Engineer: A tryptophan sits on a helix at this site, among arginines and small hydrophobic side chains. What is the protein?

Analyst: The target is a response regulatory domain-containing protein from Donghicola. All structures and changes in binding here are computed, not measured.

Engineer: The target sequence is MRVALIEDDDLHAEVVGRWMARESRVVFKRFHSATEFLDSLTSNDSDLPDVVFVDYHLGESTGAEFVTKIRGMTDARSDIGIVLFSGVDIVEFSEILEGLDVDGFLLKDDLSRERLTMVAGLAVQSSHRRQELSELKGR

The starting minibinder is GIEEEIPEIRRLARELDSQLPELGRMLAEAGGDDDAIDKLSEKIVKVNNAKVRAEARLRALEAAQ

The two are predicted to dock like this:
């Protein structure tokens, strides 16, 4: 499973990276910004992540802008698993989440190794199901 | 008011920030105890997230003055 993380905060990224390093079947890569991640998708590295975790608050921009951009792509990149990280309660952002095409959500205050792994796996399954439906309709 | 809230939030942010070095030291001393490492890591994330929120609130209040 290929896991990407878009996280500006080095402390949060180090914790997630340490937990992902303990998972024997995970290949993990951290990006500091949505721009850095998007450049990697167009820079000769042909391996798409199975799931990307993205901080909803990315300094100057939001994870919502990132989700919209990925889902607007016209190829396999539009189907990657997306999990939003948030430092605030999901109830405060429920209307925002209803408008976003994501595969999961995780509160930073509820973060644990087990929850991170579980949400990643569920998001990958959601992404694979979407890809299968898209392929059936596209035919 | 804002005048009263700014000093309180600044104190909170400093208090939260002051906890992180001790938690980091405890993490480094945990050795190979995976459960202790996981518990400390969860605490570090919570404290850091609370600090980041307090700092963001402080910046917003200072900009509103």
């Amino acid at each position: 499973m290929r896991v990407a993380l878009i996280e500006d905060d080095d402390l949060h990224a180090e914790v997630v990276g340490r937990w992902m390093a303990r998972e024997s079947r995970v290949v993990f890569k951290r990006f500091h910004s949505a721009t850095e991640f998007l450049d990697s998708l167009t820079s000769n590295d042909s391996d798409l992540p199975d799931v990307v975790f993205v901080d909803y608050h990315l300094g100057e921009s939001t994870g919502a802008e990132f989700v919209t951009k990925i889902r607007g792509m016209t190829d396999a990149r539009s189907d990657i698993g997306i999990v939003l990280f948030s430092g605030v309660d999901i109830v405060e952002f429920s209307e925002i989440l209803e408008g976003l095409d994501v595969d999961g959500f995780l509160l930073k205050d509820d973060l644990s190794r087990e929850r991170l792994t579980m949400v990643a796996g569920l998001a990958v399954q959601s992404s694979h199901r979407r890809q299968e439906l898209s392929e059936l309709k596209g035919r | 008011g804002i005048e009263e809230e700014i000093p309180e939030i600044r104190r909170l942010a400093r208090e939260l920030d002051s906890q992180l070095p001790e938690l980091g030291r405890m993490l480094a001393e945990a050795g190979g105890d995976d459960d202790a490492i996981d518990k400390l890591s969860e605490k570090i994330v919570k404290v850091n997230n609370a600090k980041v929120r307090a700092e963001a609130r402080l910046r917003a209040l200072e900009a509103a003055q």

Each trial mutates the template, our best binder so far. What do I37->W and K46->H do to affinity?

Analyst: They sharply reduce predicted affinity. On binder helix 2, I37 has no steady contact and K46 rests against target D109. The variant has no reliable pose, so neither mutation can be singled out.

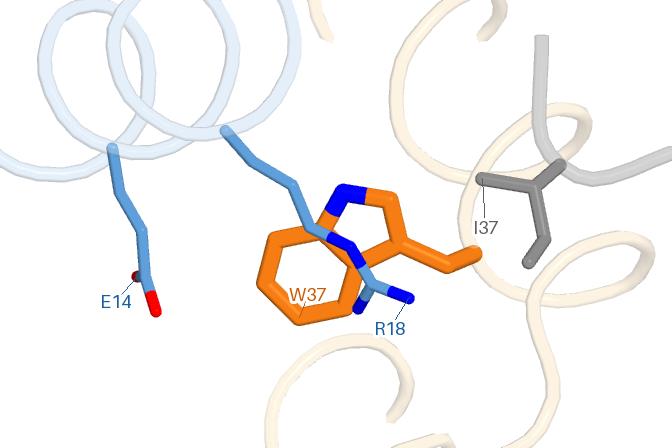
I37->W near target E14 and R18, with the old side chain gray, the new orange and target residues blue. The close-ups each come from a single predicted structure, whose polar contacts are dashed; some don't hold up in repeat predictions, and the text doesn't count them.

Engineer: Say what N49->T does to the interaction.

Analyst: It tightens the modelled interaction and enters the template. On helix 2, asparagine hydrogen-bonds to target D109 and the G87 backbone. Threonine instead bonds to target H12 and packs against K108, which may suit its shorter, branched shape.

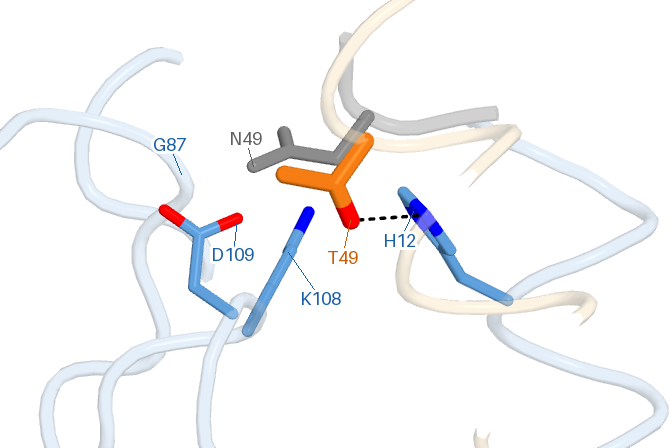
N49->T with target H12, G87, K108 and D109.

Engineer: Comment on whether D38->W with I44->N favours binding.

Analyst: The pair strongly disfavours predicted binding, leaving no dependable pose. Binder D38 forms salt bridges with target R22 and R113 and a hydrogen bond to W19, while I44 covers L11. Losing either the charge or the hydrophobic cover could be responsible.

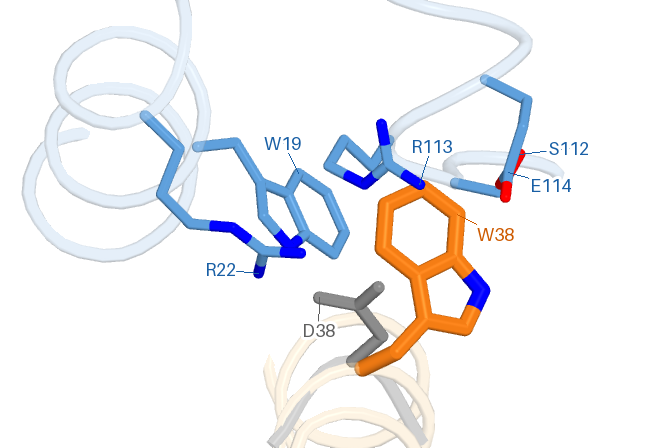
D38->W overlaid on the earlier pose, near target W19, R22 and R113.

Engineer: What do S41->R and K46->I do to affinity?

Analyst: Predicted affinity falls steeply, and the model cannot place the binder with confidence. Binder S41 lies against target W19, while K46 only grazes D109. Arginine may be too large for position 41, though it is not tested alone.

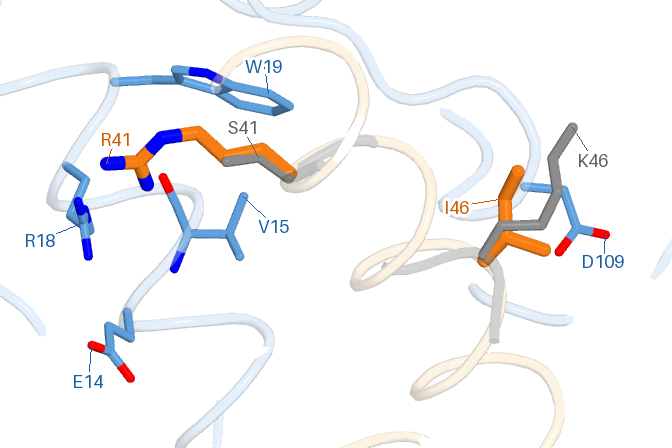
S41->R and K46->I overlaid on the earlier pose, near target V15, W19 and D109.

Engineer: Say what G24->A and I37->V do to the interaction.

Analyst: They tighten it in the prediction, and both are kept. Position 24, on helix 1, has no steady contact either way. Binder V37 brushes target R18 and R22, where isoleucine brushes only R22. That explains little; alanine may stabilise the helix.

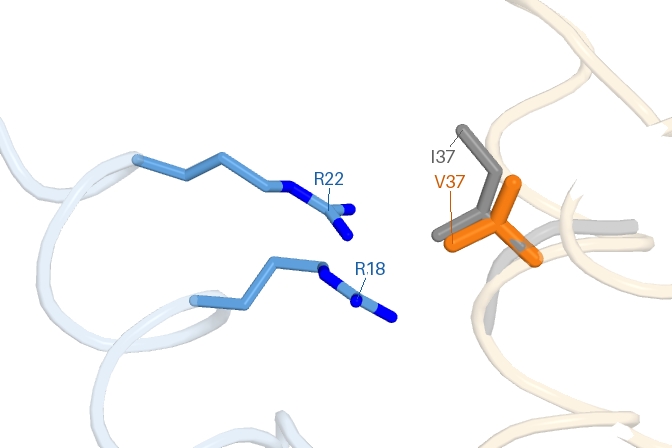
I37->V with target R18 and R22.

Engineer: Does S41->G with N48->L favour binding?

Analyst: It favours computed binding, and both carry forward. Binder G41 only skims target V15 and W19. L48 gives up asparagine's hydrogen bonds to target D9 and H12, but packs against both and L11. Binder A24 now reaches target L11, and L27 reaches E14 and R18. Closer seating of helix 1 may outweigh the lost bonds.

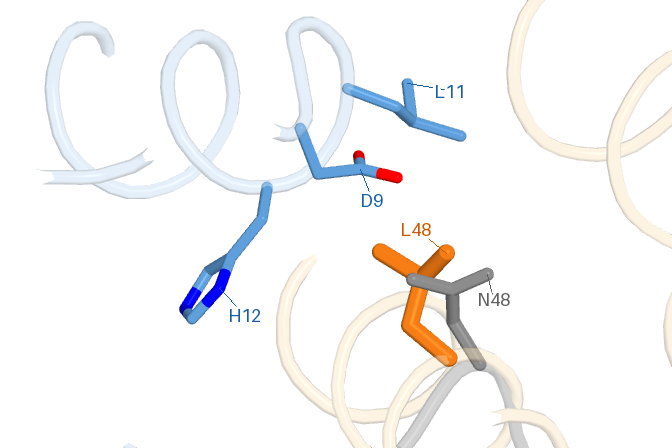
N48->L with target D9, L11 and H12.

Engineer: What happens to affinity with E42->A and I44->M?

Analyst: It is predicted to drop greatly. Binder E42 packs against target W19 and S112, whereas alanine hardly reaches W19 and L111. M44 keeps isoleucine's contacts with target L11 and V15, but helix 1 loses packing. Glutamate's length may matter, although either mutation could contribute.

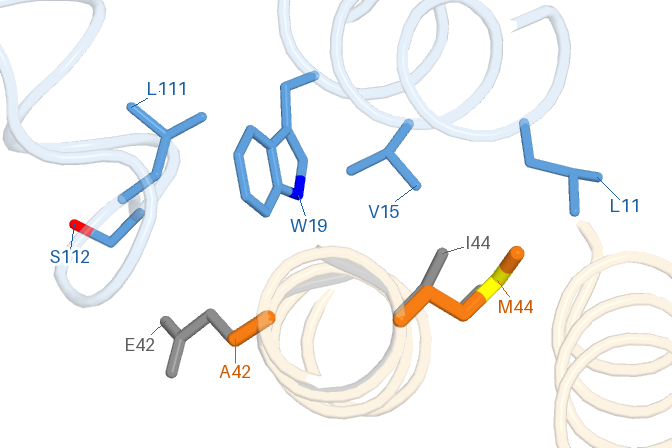
I44->M and E42->A with target L11, V15, W19 and S112.

Engineer: Say what L27->F and V45->M do to the interaction.

Analyst: They strengthen the modelled interaction and join the template. Binder F27 extends leucine's packing on target E14 to V15 and R18. M45 trades valine's contact with target K108 for H12 and V15, keeping L111. Both plausibly cover the hydrophobic patch around V15 more fully.

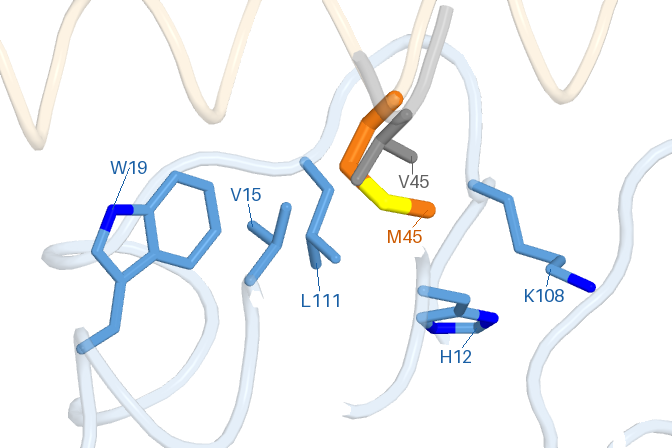
V45->M with target H12, V15, K108 and L111.

Engineer: Comment on whether the reversion T49->N favours binding.

Analyst: It neither favours nor disfavours predicted binding, so threonine stays. Asparagine keeps the packing on target K108 and replaces packing on D109 with a hydrogen bond. Threonine's earlier advantage apparently depends on its surroundings.

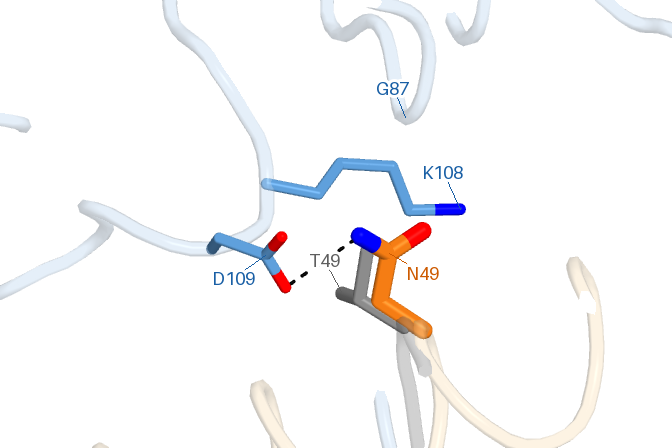
T49->N with target G87, K108 and D109.

Engineer: What does M45->I do to affinity?

Analyst: It leaves predicted affinity about the same, and methionine remains. Isoleucine contacts the same target H12, V15 and L111, adding W19. Either hydrophobic shape seems to serve.

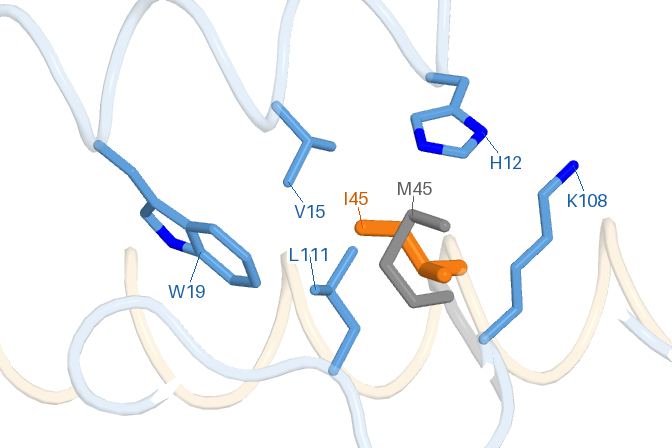
M45->I with target H12, V15, W19 and L111.

Engineer: Say what E4->R with T49->N does to the interaction.

Analyst: Nothing notable; the computed interaction holds, and neither is kept. Binder position 4, on helix 1, makes no lasting contact with either charge. N49 again bonds to target D109, and packs against G87 and K108.

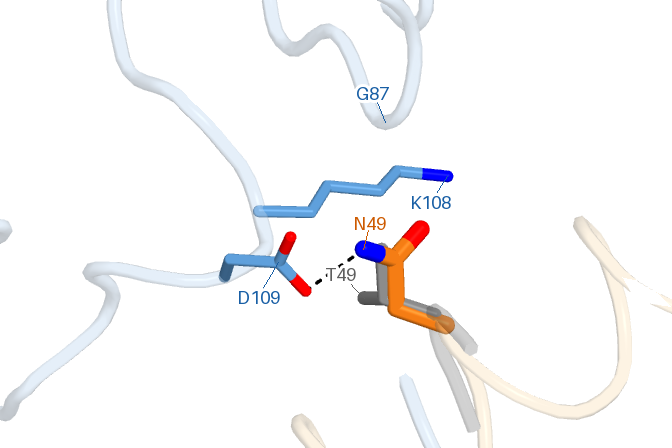
T49->N with target G87, K108 and D109.

Engineer: Do L20->F and L48->F favour binding?

Analyst: They disfavour it in the model. On helix 1, F20 loses most of leucine's contact with target L11. F48 keeps target H12 but swaps D9 for K108. Binder D34 and V37 also lose backbone hydrogen bonds, suggesting that the added bulk shifts the binder.

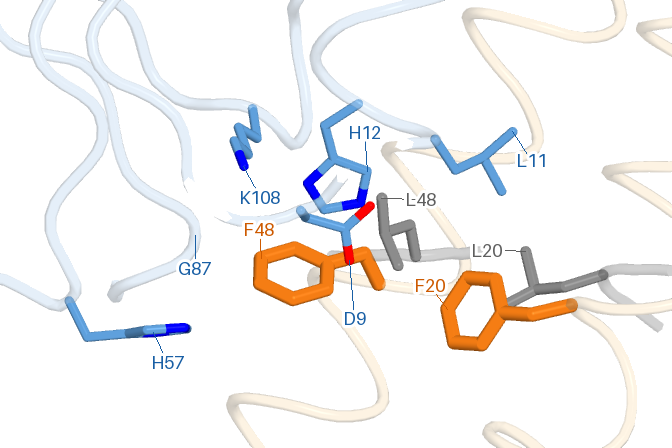
L48->F and L20->F with target D9, L11, H12 and K108.

Engineer: What do L20->I and G41->F do to affinity?

Analyst: They greatly reduce expected affinity, and no trustworthy pose emerges. Binder L20 meets target L11, and G41 faces V15 and W19. As with arginine, a large residue at 41 may not fit, though the mutation at 20 prevents firm attribution.

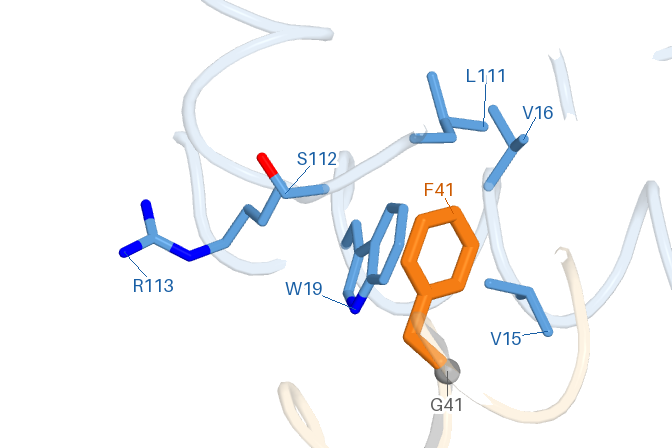
G41->F overlaid on the earlier pose, near target V15, W19 and L111.

Engineer: Say what F27->R and G31->R do to the interaction.

Analyst: They loosen it greatly in the prediction. Binder R27 gains a salt bridge to target E14 and still touches V15, but loses R18. In the binder's loop, R31 loses glycine's backbone hydrogen bond to that arginine. Two new positive charges near target R18 are probably unwelcome.

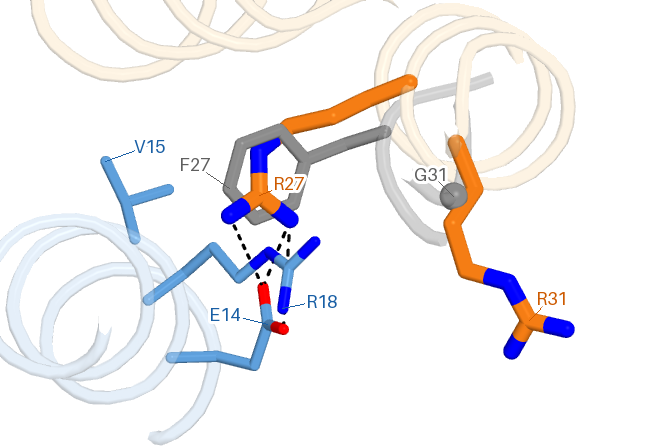
F27->R and G31->R with target E14, V15 and R18.

Engineer: Comment on whether M45->V with L48->H favours binding.

Analyst: It disfavours predicted binding. Binder V45 touches target K108 but no longer V15. H48 gains a hydrogen bond to target D9 but loses H12. The new bond apparently does not repay the lost packing.

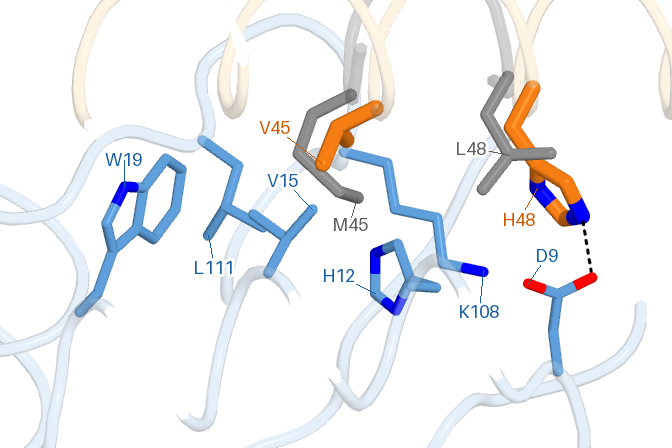
M45->V and L48->H with target D9, H12, V15 and L111.

Engineer: What do D34->Q and L48->P do to affinity?

Analyst: They lower computed affinity considerably. At the start of helix 2, Q34 still hydrogen-bonds to target R22 but cannot make aspartate's salt bridge. P48 retains only target H12, and proline may distort the helix. Either could account for the drop.

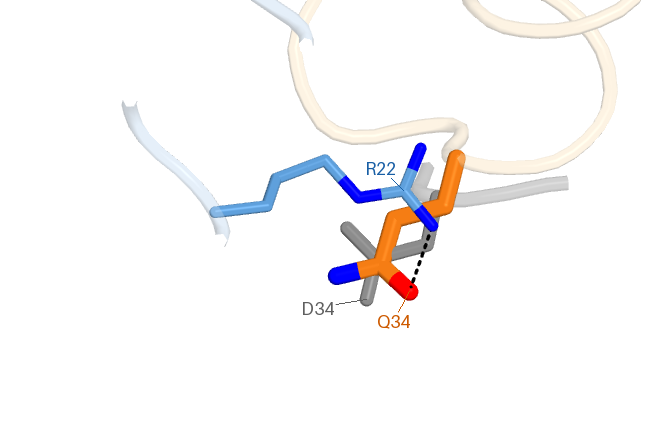
D34->Q with target R22.

Engineer: Say what D34->T and I44->F do to the interaction.

Analyst: They severely loosen the predicted interaction, leaving the pose unresolved. Threonine removes the charge paired with target R22, and phenylalanine may crowd target L11 and V15, where isoleucine packs. Their effects cannot be separated.

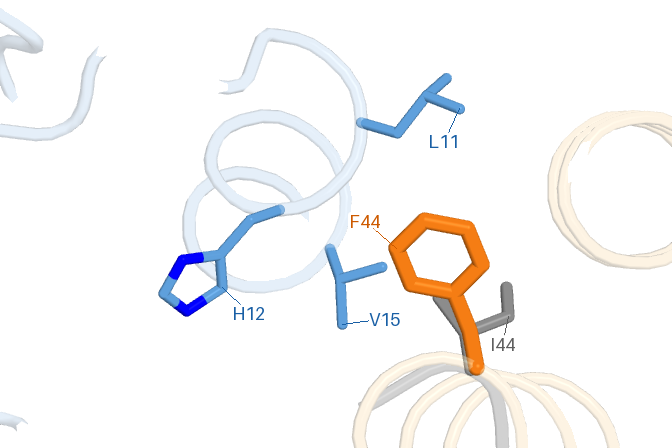
I44->F with target L11, H12 and V15.

Engineer: Which design is best overall?

Analyst: The one carrying G24->A, L27->F, I37->V, S41->G, V45->M, N48->L and N49->T. It is predicted to bind far better than the start, with a confidently modelled interface.

Its sequence is GIEEEIPEIRRLARELDSQLPELARMFAEAGGDDDAVDKLGEKIMKVLTAKVRAEARLRALEAAQ

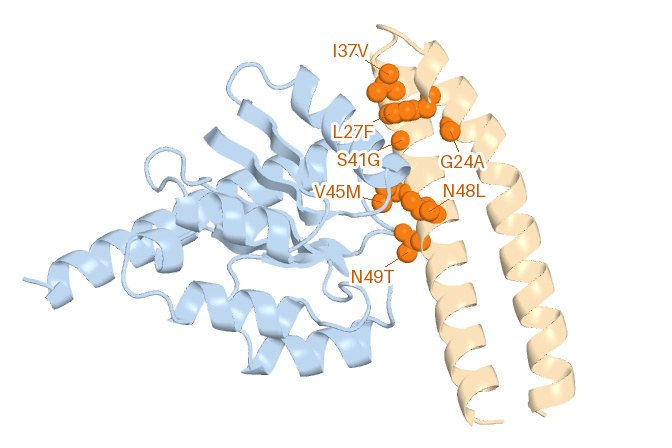
The final complex, with the target pale blue, the binder pale orange and side chains that differ from the start as orange spheres.

Engineer: What does this target want from a binder?

Analyst: The predictions favour hydrophobic cover over target L11, H12, V15 and L111, supplied by binder L20, A24, F27, I44, methionine or isoleucine at 45, and L48. They favour aspartates at 34 and 38, facing target R22 and R113. Near target R18 and W19, they favour glycine at 31 and 41, a compact V37 and the longer E42. Threonine or asparagine serves at 49, beside target K108 and D109.

They argue against bulk at 37 or 41, aromatic rings at 20, 44 or 48, proline at 48, positive charge near target R18, and removing the aspartates. Most of these preferences come from paired mutations, so each individual position remains an inference.